User: The target is a DUF6017 domain-containing protein from Eubacteriales: MDRIELTDAYREIIKENIEYDCMVSRYGKERLDETMELMLEVVLSKRPYIRIAGDDFPREVVKGRFLKINSGHLEYVFDCIDKNTTKVGNIKAYLMAALYNAPATMDSYYRAEVNHDLYGC

The starting binder is this nanobody: QVQLQESGGGLVQPGGSLRLSCAASGSITSNTVVGWYRQAPGKQREPVAISQDRDRIRYAEPVKGRFTISRDNAQNKVYLQMNSLKPEDTAVYYCWLDDISETDPSWGQGTQVTVSS

Folding the sequences together gives this model.
């Protein structure tokens, strides 16, 4: 029994983590499904290393980060993509890198932003 | 390689309850995803309950509110409490675990649950 047998389980995990039912009405089924299937491909990967932005990272590190992605992380990533006016030669690779970095980048960003709000900045 | 053994299946009347147990030969940690699949006769295997960690738990819609997954990391056990059982719950139930650091998941042999009058 290999990891592909868990495809349905991990799809349900990702849907729960990103709040699919709420997010699909906002971003559309096509865009959200494309993103979710990319996340699923990463989480189900058997490769010992996964390439992110030209660098190889251990599978367990990448999988762990992808399983932490929530709806807020996804909103942040979509906002970054929508504001990017530069042509992207490989949109799949761009999306993977943005998703990979969102949990760490966003958690620090939200912490700083909340502190500013509390001080009235 | 972790070995899994299910127990607690059997024959039960509609409305009854069963508690399935899954004993693991290795450690269940915070990095271990655990769950239950089931397969009814003539149907594809489907997920029933999933615990990503202690806090993130998901249930298939037909069992939501009736089934509860839990884990005892100290004893390396996973449980499925099944309440308000229906004939549609009749299936072989498989526990599985997937350690984030391992290439392949582990599966149990399955335990039969039959809900019949």

Where do they meet?

Advisor: The site spans helical target residues from T7 to N17 and from R59 to K68, plus the N-terminal loop and K46. The nanobody's framework and CDR3 cover target L6 and A9, CDR2 lies over I13, and CDR3 also reaches several basic residues. Numbering is sequential along each chain, without an antibody scheme. All structures and changes in binding here are computed, and none is measured.

User: With the starting nanobody as the reference, what does I50→D + Q52→E do?

Advisor: It is predicted to destabilize the complex severely. In CDR2, I50 rests on target A9 and I13, while Q52 touches I13 and hydrogen-bonds to N17. The variant has no reliable pose, but placing carboxylates against a nonpolar patch, near acidic target E12, is plausibly costly.

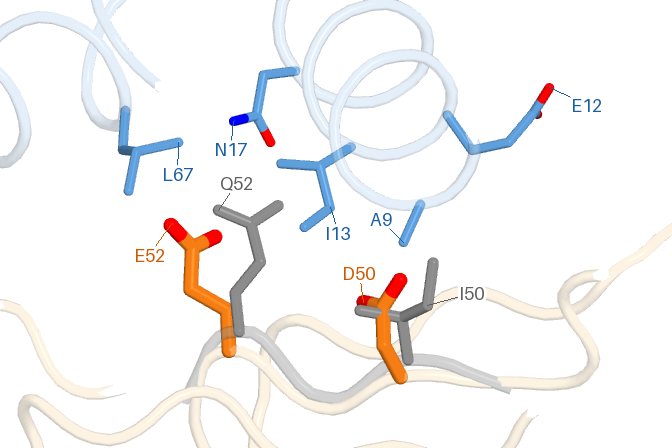
I50→D + Q52→E is overlaid on the reference pose, with old side chains gray, new ones orange, and target residues including A9, I13 and N17 blue. The close-ups each come from a single predicted structure, whose polar contacts are dashed; the text goes by what most predictions agree on, which may be fewer bonds.

User: What about D98→E + S101→L in CDR3?

Advisor: Predicted affinity decreases sharply, and the binder cannot be placed with confidence. D98 forms salt bridges with target R3 and K63, hydrogen-bonds to Y10 and touches L6, whereas S101 only grazes R59 and E60. Glutamate keeps the charge but may overreach that network, though the bulkier leucine could also be responsible.

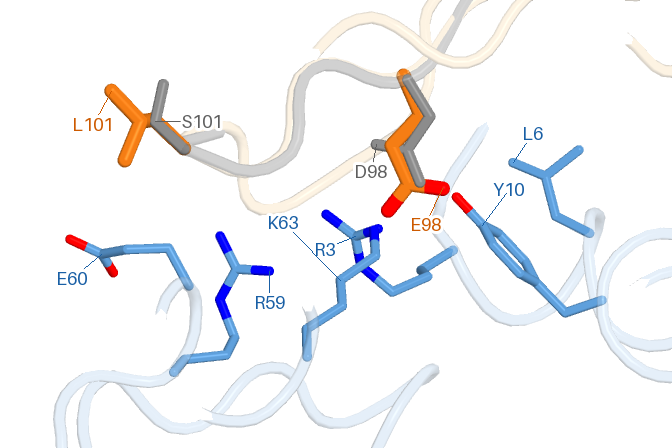
D98→E + S101→L is overlaid on the reference pose near target R3, Y10, R59 and K63.

User: And D104→L + P105→N?

Advisor: That gives a large predicted loss, with no dependable pose. D104 pairs with target K46, and P105 lies against D2, R3 and L6. Leucine cannot form the salt bridge, and asparagine lacks the ring that probably both stiffens CDR3 and covers L6.

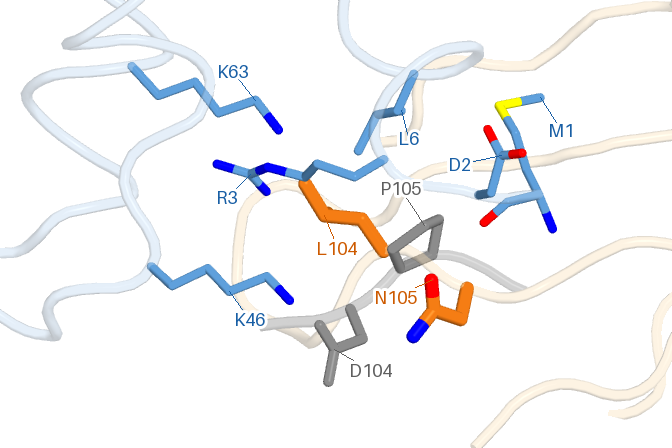
D104→L + P105→N is shown with target D2, R3, L6 and K46.

User: How does D98→W + T103→D fare?

Advisor: Predicted binding is far weaker, and the arrangement is uncertain. Tryptophan puts a large neutral ring where D98 pairs with target R3 and K63. T103 hydrogen-bonds to R3 through its backbone, which aspartate could still do, so position 98 is the likelier, though unproven, cause.

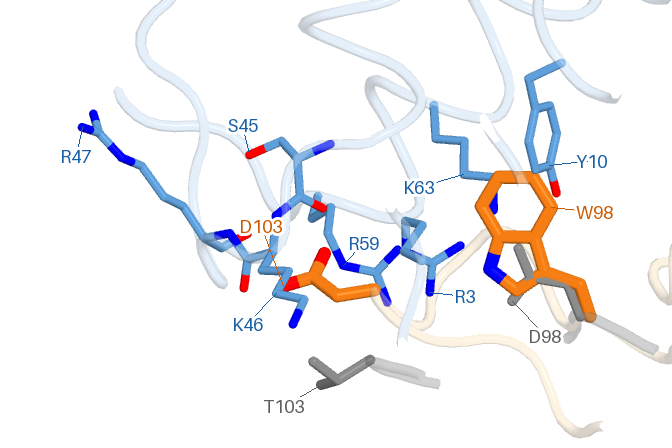
D98→W + T103→D is overlaid on the reference pose among target R3, Y10, K46 and K63.

User: What happens with I100→S + D104→L?

Advisor: The pair is predicted to be highly damaging and yields no trustworthy pose. I100 leans on target E60 and K63, whose side chains have nonpolar stems that small, polar serine would cover poorly. Leucine again removes the charge facing target K46, so either change could matter.

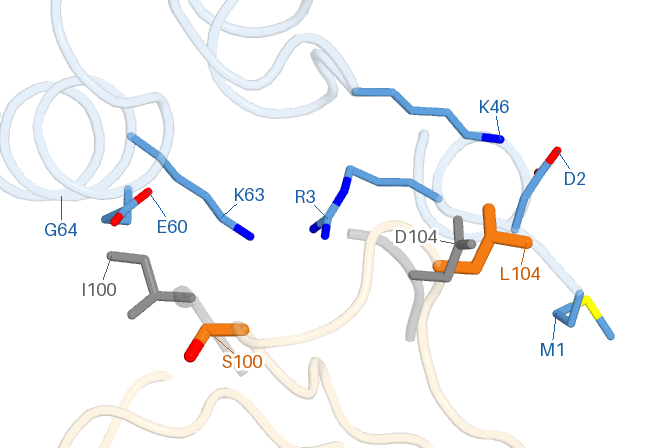
I100→S + D104→L is overlaid on the reference pose beside target K46, E60 and K63.

User: And I100→V + D104→G?

Advisor: Predicted affinity falls steeply, again without a settled pose. Valine is a carbon shorter than the isoleucine against target E60 and K63. Glycine gives up the salt bridge to K46 and may loosen the loop as well.

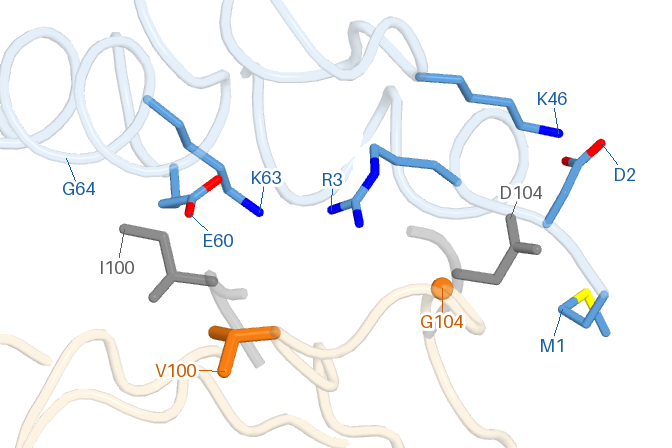
I100→V + D104→G is overlaid on the reference pose with target K46, E60 and K63.

User: What does the next round, V34→A + I57→L, bring?

Advisor: A predicted gain, making this the reference. Neither position, in CDR1 and CDR2 respectively, holds a steady target contact before or after. Nearby, binder V33 gains contact with target Y10, Q52 hydrogen-bonds to the L67 backbone, and R58 trades its salt bridge and other contacts with E12 for a hydrogen bond to N17. The effect seems indirect, perhaps through how the loops settle.

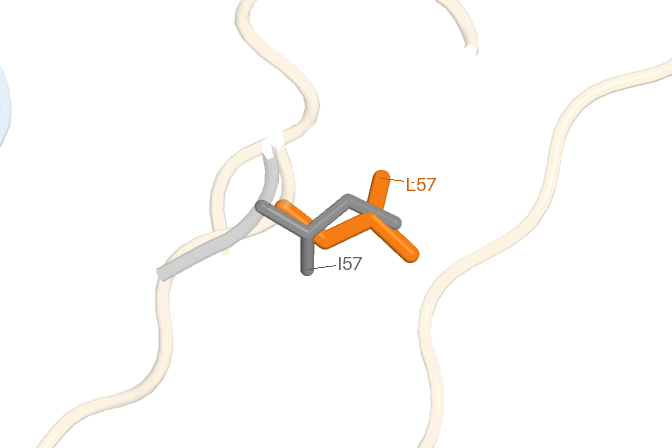
I57→L is shown, with no target residue close enough to draw.

User: What about W96→R + T103→G?

Advisor: It is predicted to destabilize the complex greatly, leaving the pose unresolved. W96, at the base of CDR3, covers target L6 and A9, a nonpolar surface ill suited to arginine's charge. Glycine could keep the backbone bond from position 103 to target R3, but may make the loop too flexible.

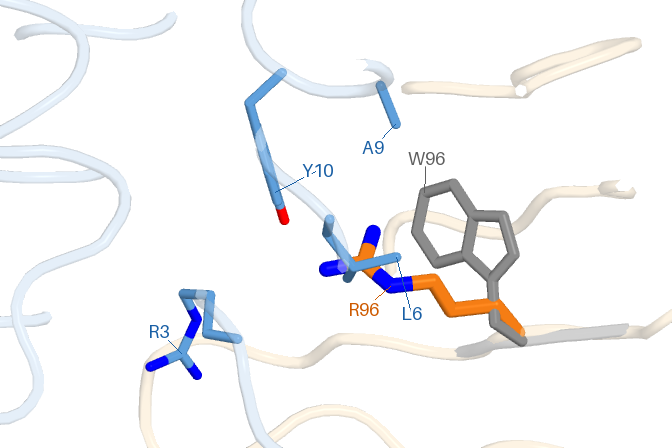
W96→R is overlaid on the reference pose by target R3, L6, A9 and Y10.

User: And R58→Y + T103→I?

Advisor: Predicted affinity increases, and both changes carry forward. R58 touches target E16 and hydrogen-bonds to N17, whereas tyrosine rests on E12. I103 keeps the backbone bond to target R3 and adds contact with K46, probably along its hydrocarbon stem. The new packing may outweigh the loss of the recently gained V33 and Q52 contacts, but neither change can be credited alone.

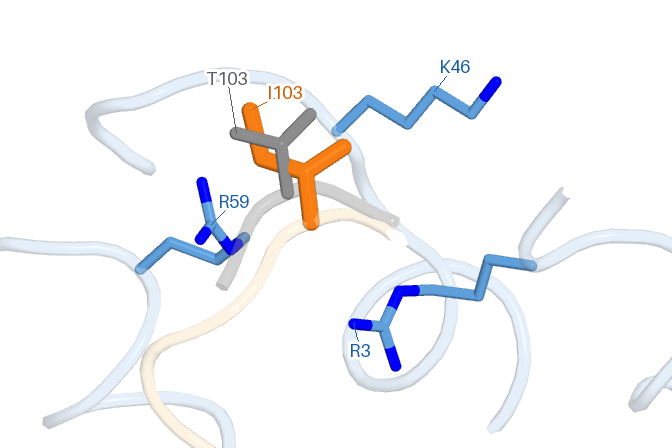
T103→I is shown with target R3, K46 and R59.

User: How about R56→F + P105→G?

Advisor: A large predicted loss follows, with no credible pose. R56 in CDR2 hydrogen-bonds to the backbone of target L67, which a phenylalanine side chain cannot do. Glycine removes the proline ring from target L6 and frees the backbone, so both are plausible causes.

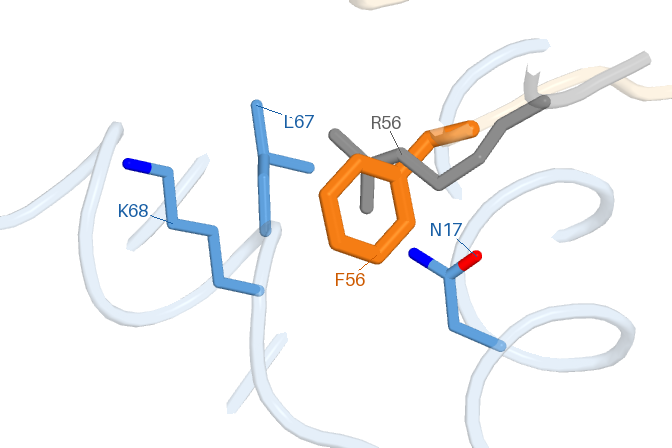
R56→F is shown near target N17, L67 and K68.

User: What comes of I100→F + D104→Q?

Advisor: The pair is predicted to be tolerated, with no clear gain, so the reference stays. Phenylalanine keeps the contacts with target E60 and K63, reaches R3, Y10, V43 and L67, and hydrogen-bonds to R59 through its backbone. D104, which in this reference sits near the like-charged target D2, gives way to a glutamine bonded to the M1 backbone. Acid at 104 is therefore dispensable in this combination, and extra contacts need not strengthen predicted binding.

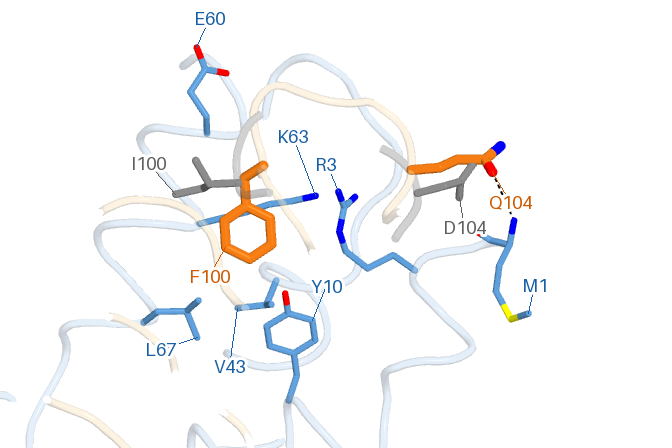
I100→F + D104→Q is shown with target M1, Y10, V43, E60, K63 and L67.

User: And I50→L + Y58→R?

Advisor: Predicted binding is much weaker. L50 keeps target I13 but loses A9. The restored R58 hydrogen-bonds to the target E12 backbone and touches E12, I13 and E16. Despite some new contacts elsewhere, framework Y37 loses its packing on target L6 and A9 and its bond to the A9 backbone, suggesting that the core of the interface has shifted.

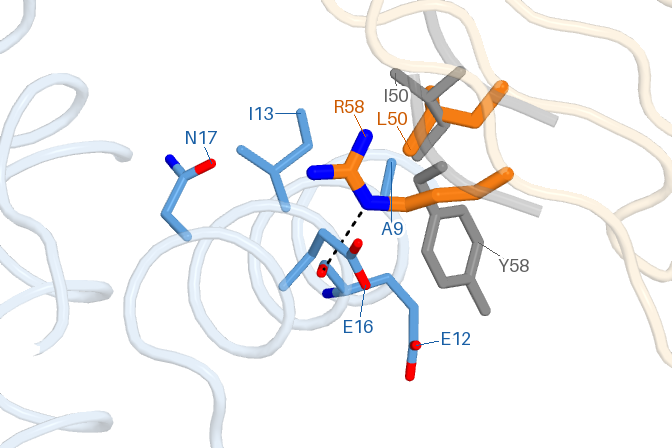
I50→L + Y58→R is shown against target A9, E12, I13 and E16.

User: What does R54→E + Y58→T do?

Advisor: It is predicted to stabilize the complex and becomes the reference. Position 54 in CDR2 has no steady target contact with either charge, while threonine touches target E16 as well as the E12 that tyrosine reaches. Binder R45 and W107 gain contact with target I4, and CDR3 loses its salt bridge and backbone bonds to R3. A compact residue at 58 may let the binder settle better, though the charge reversal could contribute.

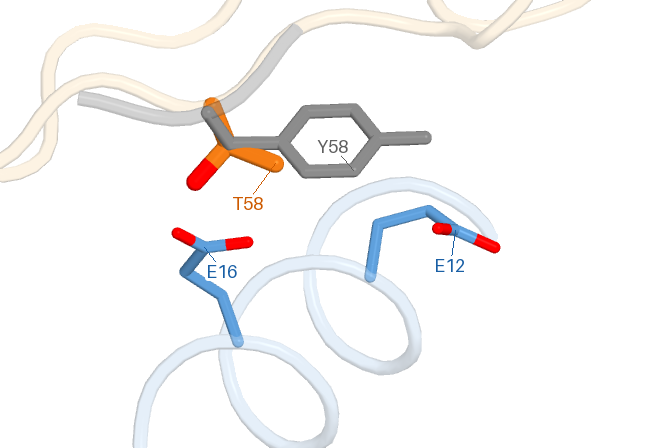
Y58→T is shown beside target E12 and E16.

User: What about I50→L + L57→H?

Advisor: Predicted affinity decreases. Leucine touches target A9 and I13 just as isoleucine does, and position 57 only brushes E16 either way, so the direct contacts explain little. Binder Y37 again loses its L6 contact and A9 backbone bond. Since both L50 variants share this, isoleucine's shape may help seat the framework.

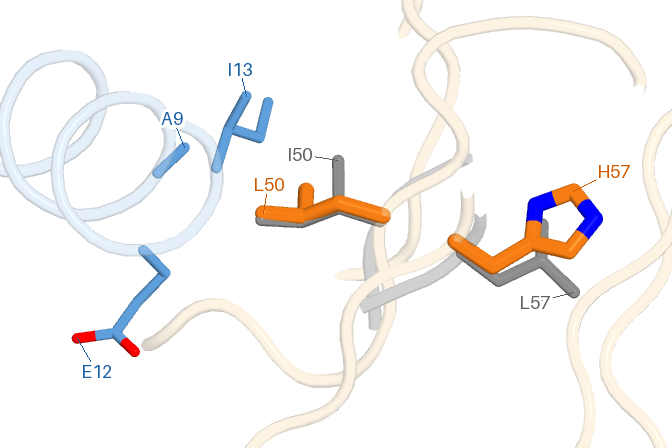
I50→L + L57→H is shown with target A9, E12 and I13.

User: And I50→W + I100→L?

Advisor: This is predicted to be damaging. Tryptophan adds target E12 to the A9 and I13 contacts, and L100 adds L67 to E60 and K63 but loses the backbone bond to R59. Binder D98 switches its salt bridge from K63 to R3, and Y37 loses its bond to the A9 backbone. The larger ring may nudge the framework out of place.

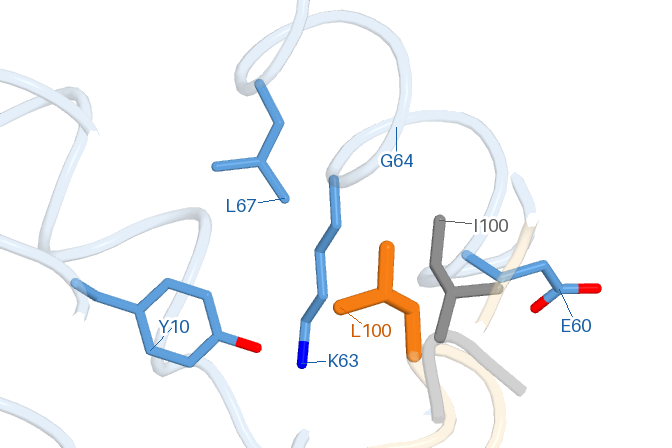
I100→L is shown among target Y10, E60, K63 and L67.

User: How does T58→Q + I103→L compare?

Advisor: Predicted binding is essentially unchanged, so neither change is kept. Glutamine keeps the contact with target E16, touches I13, and replaces packing on E12 with a bond to its backbone. L103 gives up target K46 but hydrogen-bonds to R3 through its backbone. These exchanges may roughly cancel.

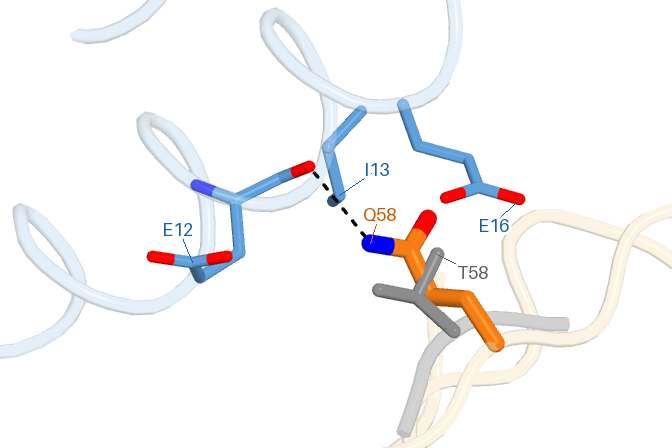
T58→Q is shown with target E12, I13 and E16.

User: Which design is best overall?

Advisor: The one carrying V34→A + R54→E + I57→L + R58→T + T103→I. Its predicted binding is far stronger than the starting nanobody's, and its modelled interface is confident.

Its sequence is: QVQLQESGGGLVQPGGSLRLSCAASGSITSNTVAGWYRQAPGKQREPVAISQDEDRLTYAEPVKGRFTISRDNAQNKVYLQMNSLKPEDTAVYYCWLDDISEIDPSWGQGTQVTVSS

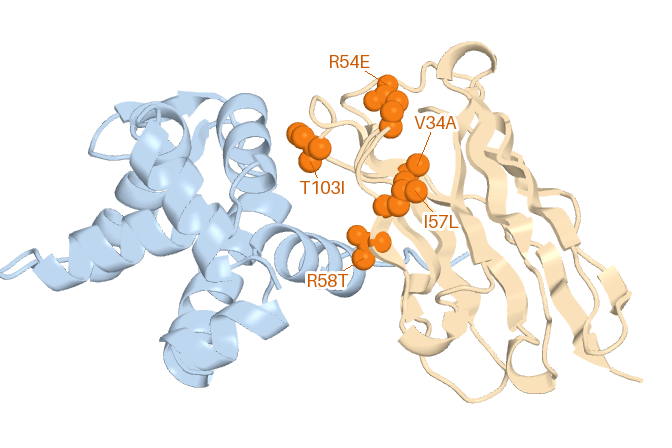
The whole final complex is shown, with the target pale blue, the binder pale orange, and side chains that differ from the start as orange spheres.

User: What does this target want from a binder?

Advisor: The predictions favor nonpolar cover for target I4, L6, A9 and I13, supplied by binder Y37, P47, I50, W96, P105 and W107, with Y37 also bonding to the target backbone. Around that core they favor keeping D98 for target Y10 and K63, Q52 for N17, and R56 for the L67 backbone. Position 100 suits a sizeable hydrophobic residue against target E60 and K63. There is more latitude at 58, where neutral threonine or glutamine fits, at 103, which accepts isoleucine or leucine, and at 104, which accepts aspartate or glutamine.

The predictions argue against charges on the nonpolar patch, replacing I50, D98 or P105, shrinking I100, and adding glycine to CDR3. Because every change comes paired with another, these preferences for individual positions remain inferences.